The target is a tyrosine-type recombinase/integrase from Enterobacterales, possibly a single domain of it.

Target sequence: MGNAMVALKTAGEVKAVSAELAKNKKTNLFRCLWAMQFESALRFGDAVKLTWVQFAEGKTHLSIKQEKTGKLHKVAITPAMRFIVQARREEAADRPCFGEYIFSLSDLRSKGQPVSHNAVLTEYGKCGRRAGFQDVGSHTPRKS

Starting antibody Fv, numbered sequentially along each chain: VH: QVQLVESGGGVVQPGGSLRLSCAASGFTLSKNQMHWVRQVPGKGLEWVAIIFRKGEDQYYADSVQGRFTISRDNSKKTLFLRMNSLRAEDTAVYYCAKLDREIMEIPYWGQGTLVTVSS VL: DIQMTQSPSTLSASVGDRVTITCRASQGINSFLAWYQQKPGKAPKLLIYKYLELLSGVPSRFSGSGSGTEFTLTITSLQPEDFATYYCQQRGLLYTFGQGTKVEIK

In silico complex, binder last:
């Protein structure tokens, strides 16, 4: 049984899901990952593995070797992406396991590893339903 | 300017209890990650405990887990370390320290308070 | 837990010497390694963060390097005020200090 993706047709619909994700009082990770996928147009597998070093001060582009194609993909770093990274830094720094990945829960259980695909599917699906959309999945955030 | 002043150290018998205080000024205590670090006289530094900004998450070194409690009273601008079931190896100078969020390390330290566990 | 092992434990040196202190982690750590200086009767003083970044006000004769499990602190021209004990510290999994390196006058 695959996740049937509901195409979100407007920026307003994307922002409605973002607003539901923002209600998570335990972590900003899911809202920030949603926003990063939208801003960067990266696939989930590439976005979830972004590192702090890739956003070091002075960097203007990400250089990502895409897992599926093996090709080097360059993505311009925008101010919106830097705001997302800063929000993640503030949360991750205040947790016991500060690893190399931006999108880690940074708790002892995570051991600094990226958040699991299942955790993202669960949270995106839940918040999508709260916003009135069925079957929101990890590939739903796309910048048109 | 950040200032941290520890107090409450002294001589206590094994099995006893003691509460250390750290008076904090120059920053909002509730919005900052705080630490206790100790040093046996003539020996190295040992991290002891951390309290995160919300006060809901606290972590301890294995050597003190279950015996020590870090806490704070934000209205009194004071960090605490309650030490129970004290042992001879807990004899040390105890420092409180504050994280600097820009560099993500602990550059701010008090001058320490000595705890001696002796029969 | 991540253990941090420093070498040497004690180092004798003269003013003007180049001094190198090594810190080894028991497993790979991220770039968040710090170096502290401590003089007798004083609290530790942070010198270097992110294994290579000098804190503001720290003299340029101090430098840090390393990667993975092995990190070094170098003082390129030892000064009288540099005789102290030096500690490394990791924060990738909670916090752990090395056992310290005492730099003594020869």
């Amino acid at each position: 049984m695959g996740n049937a993706m509901v195409a979100l047709k407007t920026a307003g619909e994307v922002k409605a899901v973002s607003a539901e994700l923002a209600k998570n009082k335990k972590t900003n990770l899911f809202r920030c990952l949603w926003a990063m996928q939208f801003e960067s147009a990266l696939r989930f597998g590439d976005a979830v593995k972004l590192t702090w070093v890739q956003f070091a001060e002075g960097k203007t582009h990400l250089s990502i070797k895409q897992e599926k194609t093996g090709k080097l993909h360059k993505v311009a770093i925008t101010p919106a992406m830097r705001f997302i990274v800063q929000a993640r830094r503030e949360e991750a720094a205040d947790r016991p396991c500060f690893g190399e990945y931006i999108f880690s829960l940074s708790d002892l259980r995570s051991k600094g590893q990226p958040v699991s695909h299942n955790a993202v599917l669960t949270e995106y699906g839940k918040c999508g339903r709260r916003a009135g959309f069925q079957d929101v999945g990890s590939h739903t955030p796309r910048k048109s | 300017q950040v200032q941290l002043v520890e107090s409450g150290g002294g001589v206590v018998q094994p099995g006893g209890s003691l509460r250390l205080s750290c008076a904090a000024s120059g920053f909002t205590l509730s919005k900052n990650q705080m630490h206790w670090v100790r040093q046996v006289p003539g020996k190295g530094l040992e991290w002891v405990a951390i309290i995160f900004r919300k006060g809901e998450d606290q972590y301890y070194a294995d050597s003190v887990q279950g015996r020590f409690t870090i806490s704070r009273d934000n209205s009194k601008k004071t960090l605490f370390l309650r030490m129970n079931s004290l042992r001879a190896e807990d004899t040390a100078v105890y420092y409180c320290a504050k994280l600097d969020r820009e560099i993500m390390e602990i550059p701010y330290w008090g001058q320490g308070t000595l705890v001696t566990v002796s029969s | 837990d991540i253990q941090m092992t420093q070498s040497p434990s004690t180092l004798s040196a003269s003013v003007g010497d180049r001094v190198t202190i090594t810190c080894r982690a028991s497993q790979g750590i991220n770039s968040f390694l710090a170096w502290y200086q401590q003089k007798p009767g004083k609290a530790p003083k942070l010198l270097i963060y992110k294994y290579l970044e000098l804190l503001s006000g720290v003299p340029s004769r101090f430098s840090g390097s390393g990667s993975g499990t092995e990190f070094t602190l170098t003082i390129t021209s030892l000064q009288p005020e540099d005789f102290a004990t030096y500690y490394c510290q990791q924060r990738g999994l909670l916090y752990t200090f090395g056992q310290g390196t005492k730099v003594e006058i020869k």

All structures and binding effects here are computed, not measured.

The first round combines light-chain p.Gly92Tyr + p.Leu94Asn, both in CDR-L3. Gly92 makes a backbone hydrogen bond with target Phe98, while Leu94 makes one with target Pro96 and rests against its ring. The pair comes out behind the starting design in the prediction. No reliable pose emerges, though polar asparagine is plausibly a poor partner for proline's hydrocarbon ring.

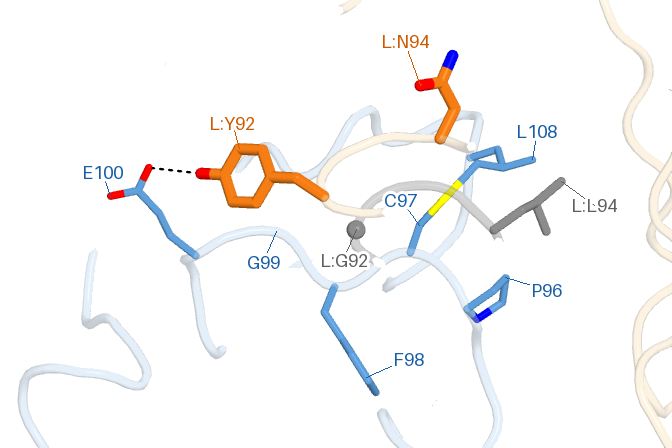
Light-chain p.Gly92Tyr + p.Leu94Asn near target Pro96, Phe98 and Leu108, with old side chains in gray, new ones in orange and target residues in blue. In every panel, a dashed line is a polar contact in that particular model; some don't hold up in repeat predictions, and the text doesn't count them.

Round 2 makes heavy-chain p.Lys54Arg + light-chain p.Asn30Arg. Lys54 only grazes target Lys25, and Asn30 hydrogen-bonds to the backbone of target Phe98. Computed binding goes down. The model cannot place this variant with confidence, so either arginine could be responsible.

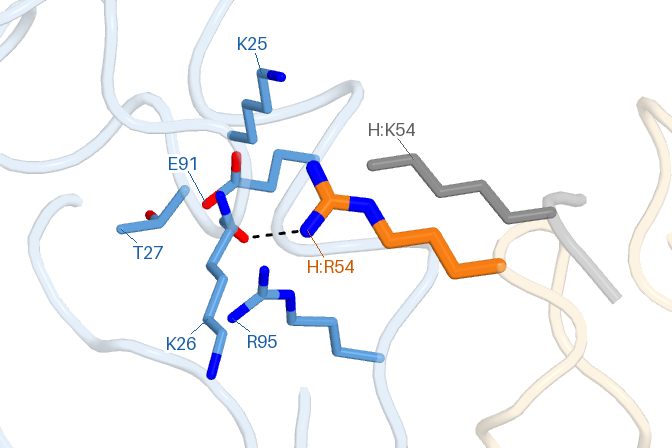
Heavy-chain p.Lys54Arg near target Lys25, Glu91 and Arg95.

In round 3, heavy-chain p.Phe52Thr + light-chain p.Arg91Asn shortens two interface side chains. Phe52 lies across target Asp94, Arg95 and Pro96; Arg91 hydrogen-bonds to the target Ala93 backbone and contacts Phe98. This is expected to hurt binding. The pose is uncertain, but threonine probably cannot cover the stretch that the phenyl ring spans.

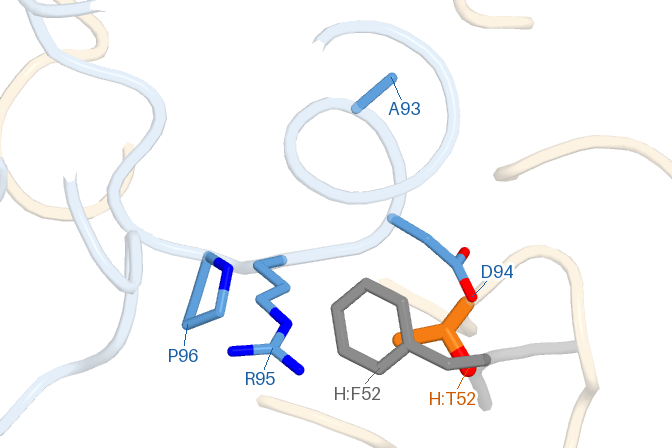
Heavy-chain p.Phe52Thr beside target Asp94, Arg95 and Pro96.

Round 4 applies light-chain p.Asn30Ser + p.Gly92Tyr, at two residues that hydrogen-bond to the backbone of target Phe98. The variant is superior by the score and becomes the best design so far, carrying both replacements forward. Ser30 touches and hydrogen-bonds to target Glu100, and Tyr92 lies against target Gly99. On the heavy chain, Arg101 gains a salt bridge to target Asp94, while Arg53 loses its backbone bond to that residue.

A hydroxyl suits a carboxylate, and glycine leaves room for a ring to approach, so either replacement may contribute. Tyr92 is evidently acceptable here, which casts suspicion on Asn94 in the first round.

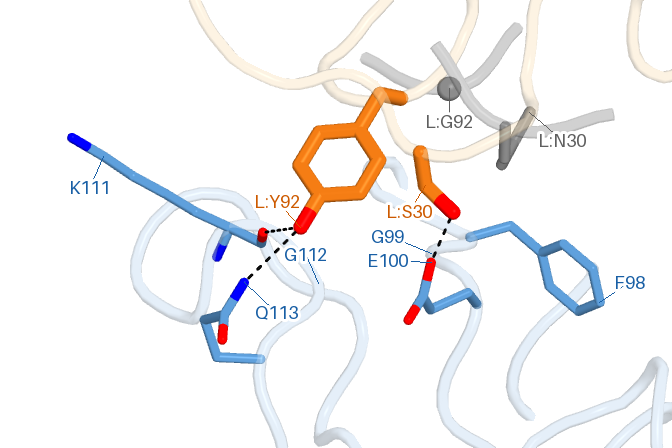
Light-chain p.Asn30Ser + p.Gly92Tyr beside target Phe98, Gly99 and Glu100.

Round 5 introduces heavy-chain p.Arg53Tyr + light-chain p.Ser30Tyr. Arg53 forms a salt bridge with target Asp94, and Ser30 has its bond to target Glu100. The change is predicted to be damaging relative to the best design so far. With no dependable pose, lost charge pairing at 53 and crowding at 30 both remain possible causes.

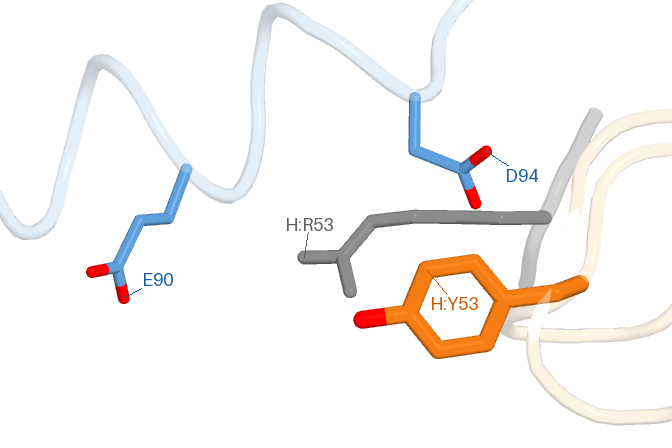
Heavy-chain p.Arg53Tyr near target Glu90 and Asp94.

Heavy-chain p.Tyr59Leu + light-chain p.Ser30Arg follows in round 6. Tyr59 rests against target Pro96 and Leu108, while Ser30 engages target Glu100. Computed binding goes down sharply, and the docking becomes uncertain. Leucine is hydrophobic too, but may lack the reach and flat face needed to cover both target residues.

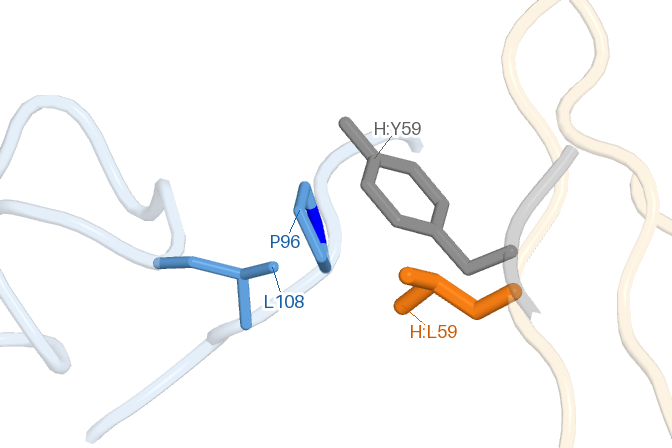
Heavy-chain p.Tyr59Leu beside target Pro96 and Leu108.

Round 7 pairs heavy-chain p.Gln33Trp + light-chain p.Phe32His. Gln33 hydrogen-bonds to the backbone of target Ala93, and Phe32 lies along target Gly99 and Glu100. By the score, this variant is inferior. Its placement is unresolved; tryptophan may be too bulky for a polar site so near the target's backbone, and histidine's share is unknown.

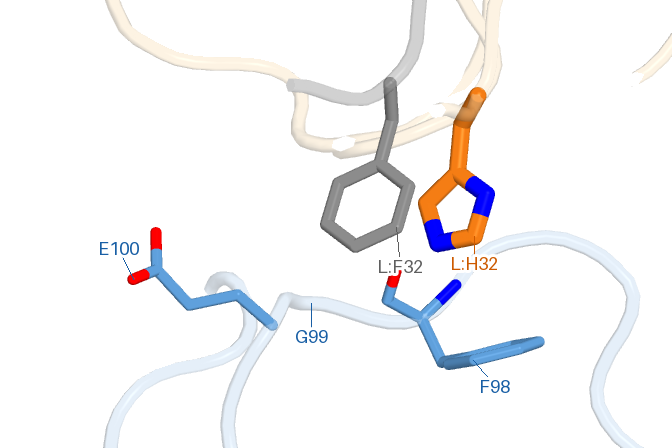
Light-chain p.Phe32His near target Phe98, Gly99 and Glu100.

For round 8 the replacements are heavy-chain p.Arg101Ile + light-chain p.Leu94Tyr. Arg101 pairs with target Asp94, while Leu94 keeps its backbone bond to target Pro96 and contacts Leu108. The design falls far behind in the prediction, without a trustworthy pose. Isoleucine cannot form a salt bridge, and tyrosine may overfill the leucine's space.

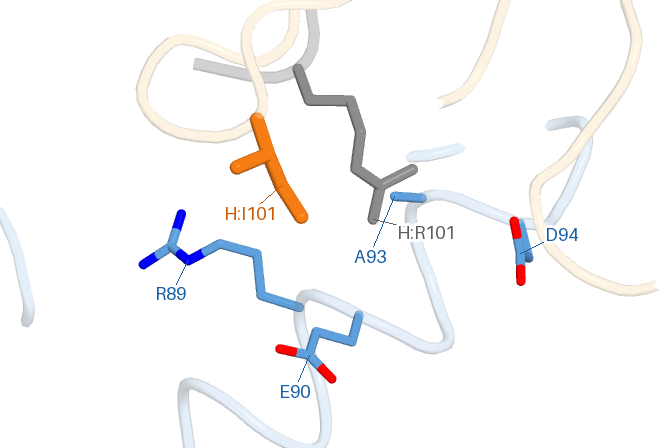
Heavy-chain p.Arg101Ile near target Arg89, Glu90, Ala93 and Asp94.

Round 9 takes heavy-chain p.Phe52Lys + p.Arg101Asn, altering the ring over target Asp94 to Pro96 and the salt bridge to Asp94. Together they are expected to hurt binding badly. No clear arrangement is found, but a positive charge at 52 apparently does not make up for losing both the ring and the arginine.

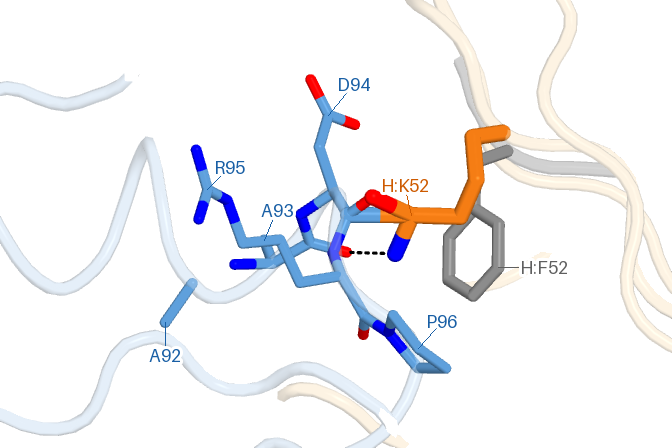
Heavy-chain p.Phe52Lys beside target Asp94, Arg95 and Pro96.

In round 10, heavy-chain p.Arg101Ser + light-chain p.Ser30Arg changes the partners of target Asp94 and Glu100, respectively. The prediction is strongly unfavorable, and the pose is in doubt. Arginine at 30 might seem a natural match for glutamate, yet all the variants carrying it have lost, each time alongside another replacement.

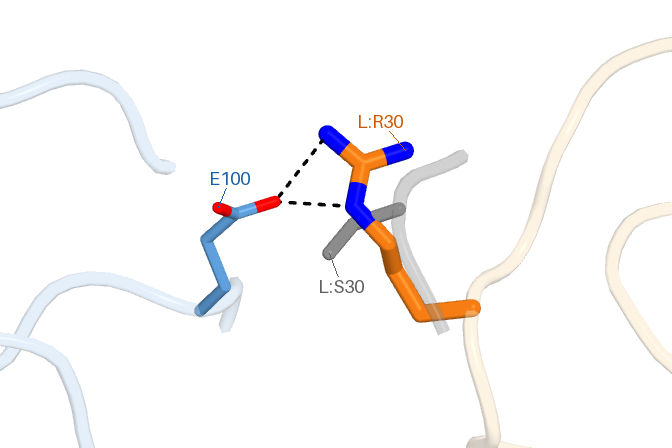
Light-chain p.Ser30Arg near target Glu100.

Round 11 tests light-chain p.Arg91Met + p.Leu93Val. At this stage Arg91 only brushes target Phe98, and Leu93 sits against target Cys97. The pair is predicted to be tolerated, with essentially no change, and is not carried forward. Met91 makes no lasting contact, Val93 still meets Cys97, and heavy-chain Arg53 and Arg101 gain salt bridges to target Glu90. This suggests that the charge at 91 is dispensable and that a smaller aliphatic side chain suffices at 93.

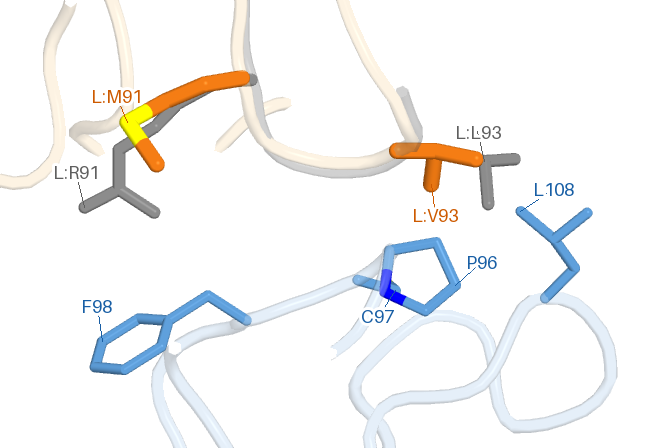
Light-chain p.Arg91Met + p.Leu93Val near target Pro96, Cys97 and Phe98.

Round 12 brings heavy-chain p.Tyr59Gln + light-chain p.Leu94Ile. Both original residues engage target Pro96 and Leu108, with Leu94 reaching the proline through its backbone. The variant is markedly inferior by the score and cannot be placed reliably. Glutamine probably suits this hydrophobic patch poorly, and isoleucine's branching beside the backbone could add to the cost.

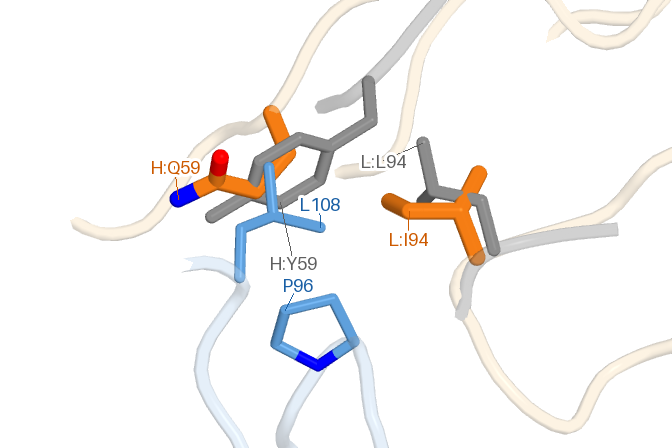
Heavy-chain p.Tyr59Gln + light-chain p.Leu94Ile around target Pro96 and Leu108.

Heavy-chain p.Phe52Trp + p.Arg101Glu makes up round 13, again changing the ring over target Asp94 to Pro96 and the arginine paired with Asp94. Computed binding drops steeply, leaving no convincing pose. Glutamate is likely to be repelled by target Glu90 and Asp94, which could mask whatever the larger ring does.

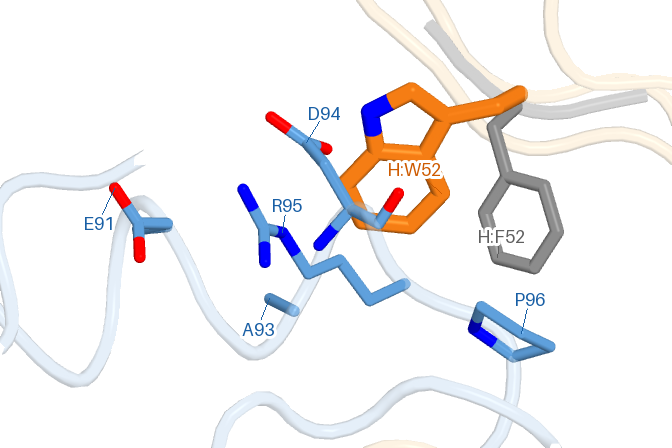
Heavy-chain p.Phe52Trp near target Asp94, Arg95 and Pro96, with the variant laid onto the earlier design's pose.

Round 14 uses heavy-chain p.Tyr59Leu + light-chain p.Arg91Leu. Tyr59 covers target Pro96 and Leu108, whereas Arg91 makes only glancing contact with target Phe98. The combination is predicted to be very damaging, and its docking is unsettled. Since an uncharged residue at 91 was tolerated in round 11, losing the tyrosine is the likelier cause.

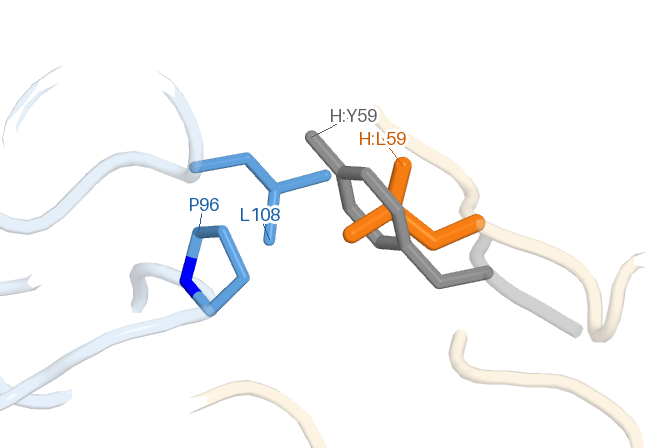
Heavy-chain p.Tyr59Leu next to target Pro96 and Leu108.

In round 15, heavy-chain p.Tyr59Ala + light-chain p.Leu93Phe replaces the ring against target Pro96 and Leu108 and the leucine against target Cys97. It comes out far behind in the prediction. No pose can be trusted, but alanine would leave the hydrophobic patch largely uncovered, and phenylalanine may crowd Cys97.

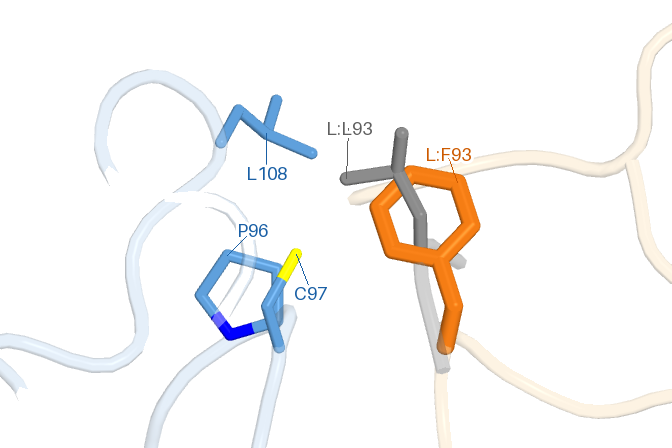
Light-chain p.Leu93Phe near target Pro96, Cys97 and Leu108.

Round 16 combines heavy-chain p.Leu99Arg + light-chain p.Phe32Asn. Leu99, in CDR-H3, has no consistent contact with the target, and Phe32 lies along target Gly99 and Glu100. The pair is expected to help greatly, and both replacements enter the best design so far. Arg99 hydrogen-bonds to the target Ala93 backbone, Asn32 bonds to the target Phe98 backbone, and light-chain Tyr92 gains contact with target Cys97. Heavy-chain Gln33 loses its bond to Ala93, and Arg101 its bridge to Asp94.

Ala93 lies near the end of a helix, where backbone carbonyls are often free, so a long, positive hydrogen-bond donor plausibly fits well. Asparagine likewise offers the target's loop a bond that phenylalanine cannot. The gain cannot be divided between them.

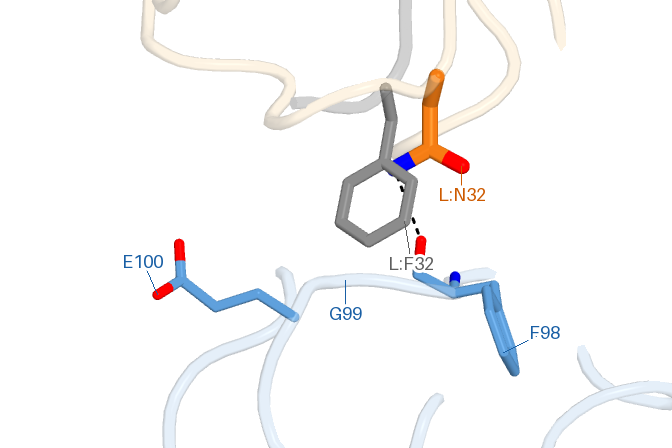
Light-chain p.Phe32Asn beside target Phe98, Gly99 and Glu100.

Round 17 makes heavy-chain p.Gln33Asn + p.Met104Leu. Gln33 by now only skims target Ala93 and Asp94, while Met104 contacts target Ala93 and Phe98. Computed binding goes up substantially over the best design so far, and both replacements are kept. Asn33 hydrogen-bonds to the Ala93 backbone and to Asp94, and Leu104 adds target Arg89 to the methionine's contacts. Heavy-chain Glu102 gains a backbone hydrogen bond to Arg89. On the light chain, Ser30 gains contact with target Glu100 and Asn32 bonds to the Gly99 backbone, while Leu93 loses touch with Leu108.

The shorter amide may align better with its partners, and branched leucine may fit more snugly between helix and loop, though neither is tested alone.

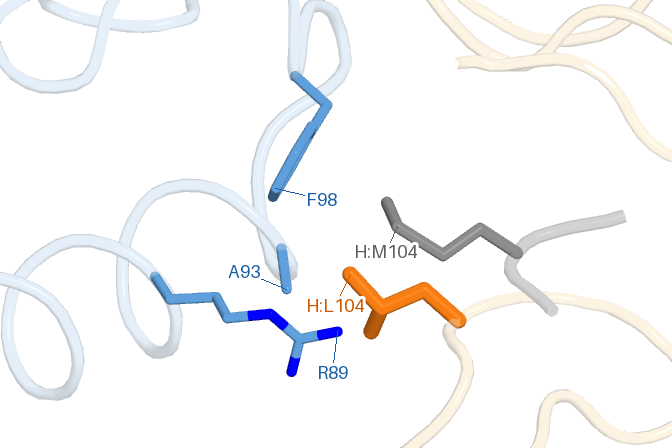
Heavy-chain p.Met104Leu among target Arg89, Ala93 and Phe98.

The round 17 design is the best overall, far ahead of the start in predicted binding and with a confidently modelled interface. It carries heavy-chain p.Gln33Asn + p.Leu99Arg + p.Met104Leu and light-chain p.Asn30Ser + p.Phe32Asn + p.Gly92Tyr.

Final sequence: VH: QVQLVESGGGVVQPGGSLRLSCAASGFTLSKNNMHWVRQVPGKGLEWVAIIFRKGEDQYYADSVQGRFTISRDNSKKTLFLRMNSLRAEDTAVYYCAKRDREILEIPYWGQGTLVTVSS VL: DIQMTQSPSTLSASVGDRVTITCRASQGISSNLAWYQQKPGKAPKLLIYKYLELLSGVPSRFSGSGSGTEFTLTITSLQPEDFATYYCQQRYLLYTFGQGTKVEIK

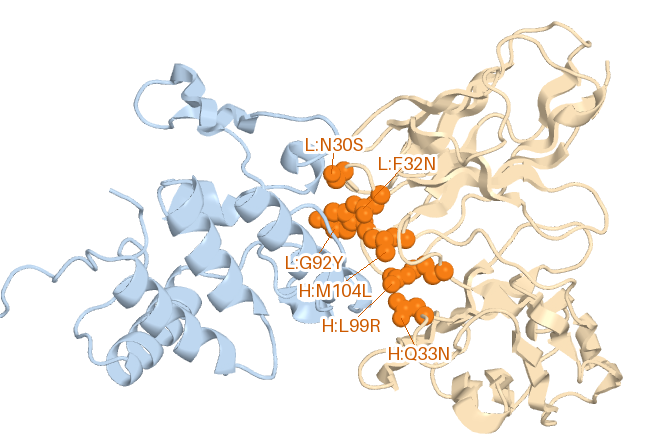
The whole final complex, with the target in pale blue, the binder in pale orange and side chains that differ from the start as orange spheres.

The predictions favor a binder that follows the target from the helix at Arg89 to Asp94 into the loop at Arg95 to Glu100, and also covers Leu108. At the helix they favor positive charge and hydrogen-bond donors: heavy-chain Arg53 and Arg99 pair with Asp94, Arg101 pairs with Glu90, and Asn33 and Arg99 bond to the Ala93 backbone. Heavy-chain Leu104 supplies aliphatic contact between Ala93 and Phe98.

Around target Pro96 and Leu108, the preference is for heavy-chain Phe52 and Tyr59 with light-chain Leu94, whose backbone also bonds to the proline. Further along the loop, the favored light chain offers a modest aliphatic residue at 93 for Cys97, tyrosine at 92 along Cys97 to Glu100, and small polar residues at 30 and 32. Light-chain 91 appears to accept methionine.

The predictions argue against replacing heavy-chain Phe52, Tyr59 or Arg101 or light-chain Leu94, and against bulky residues at heavy-chain 33 or light-chain 30. Because every round changes two residues and the losing variants lack dependable poses, these cautions are inferences, strongest for Tyr59 and Arg101, where every replacement tried accompanies a large predicted loss.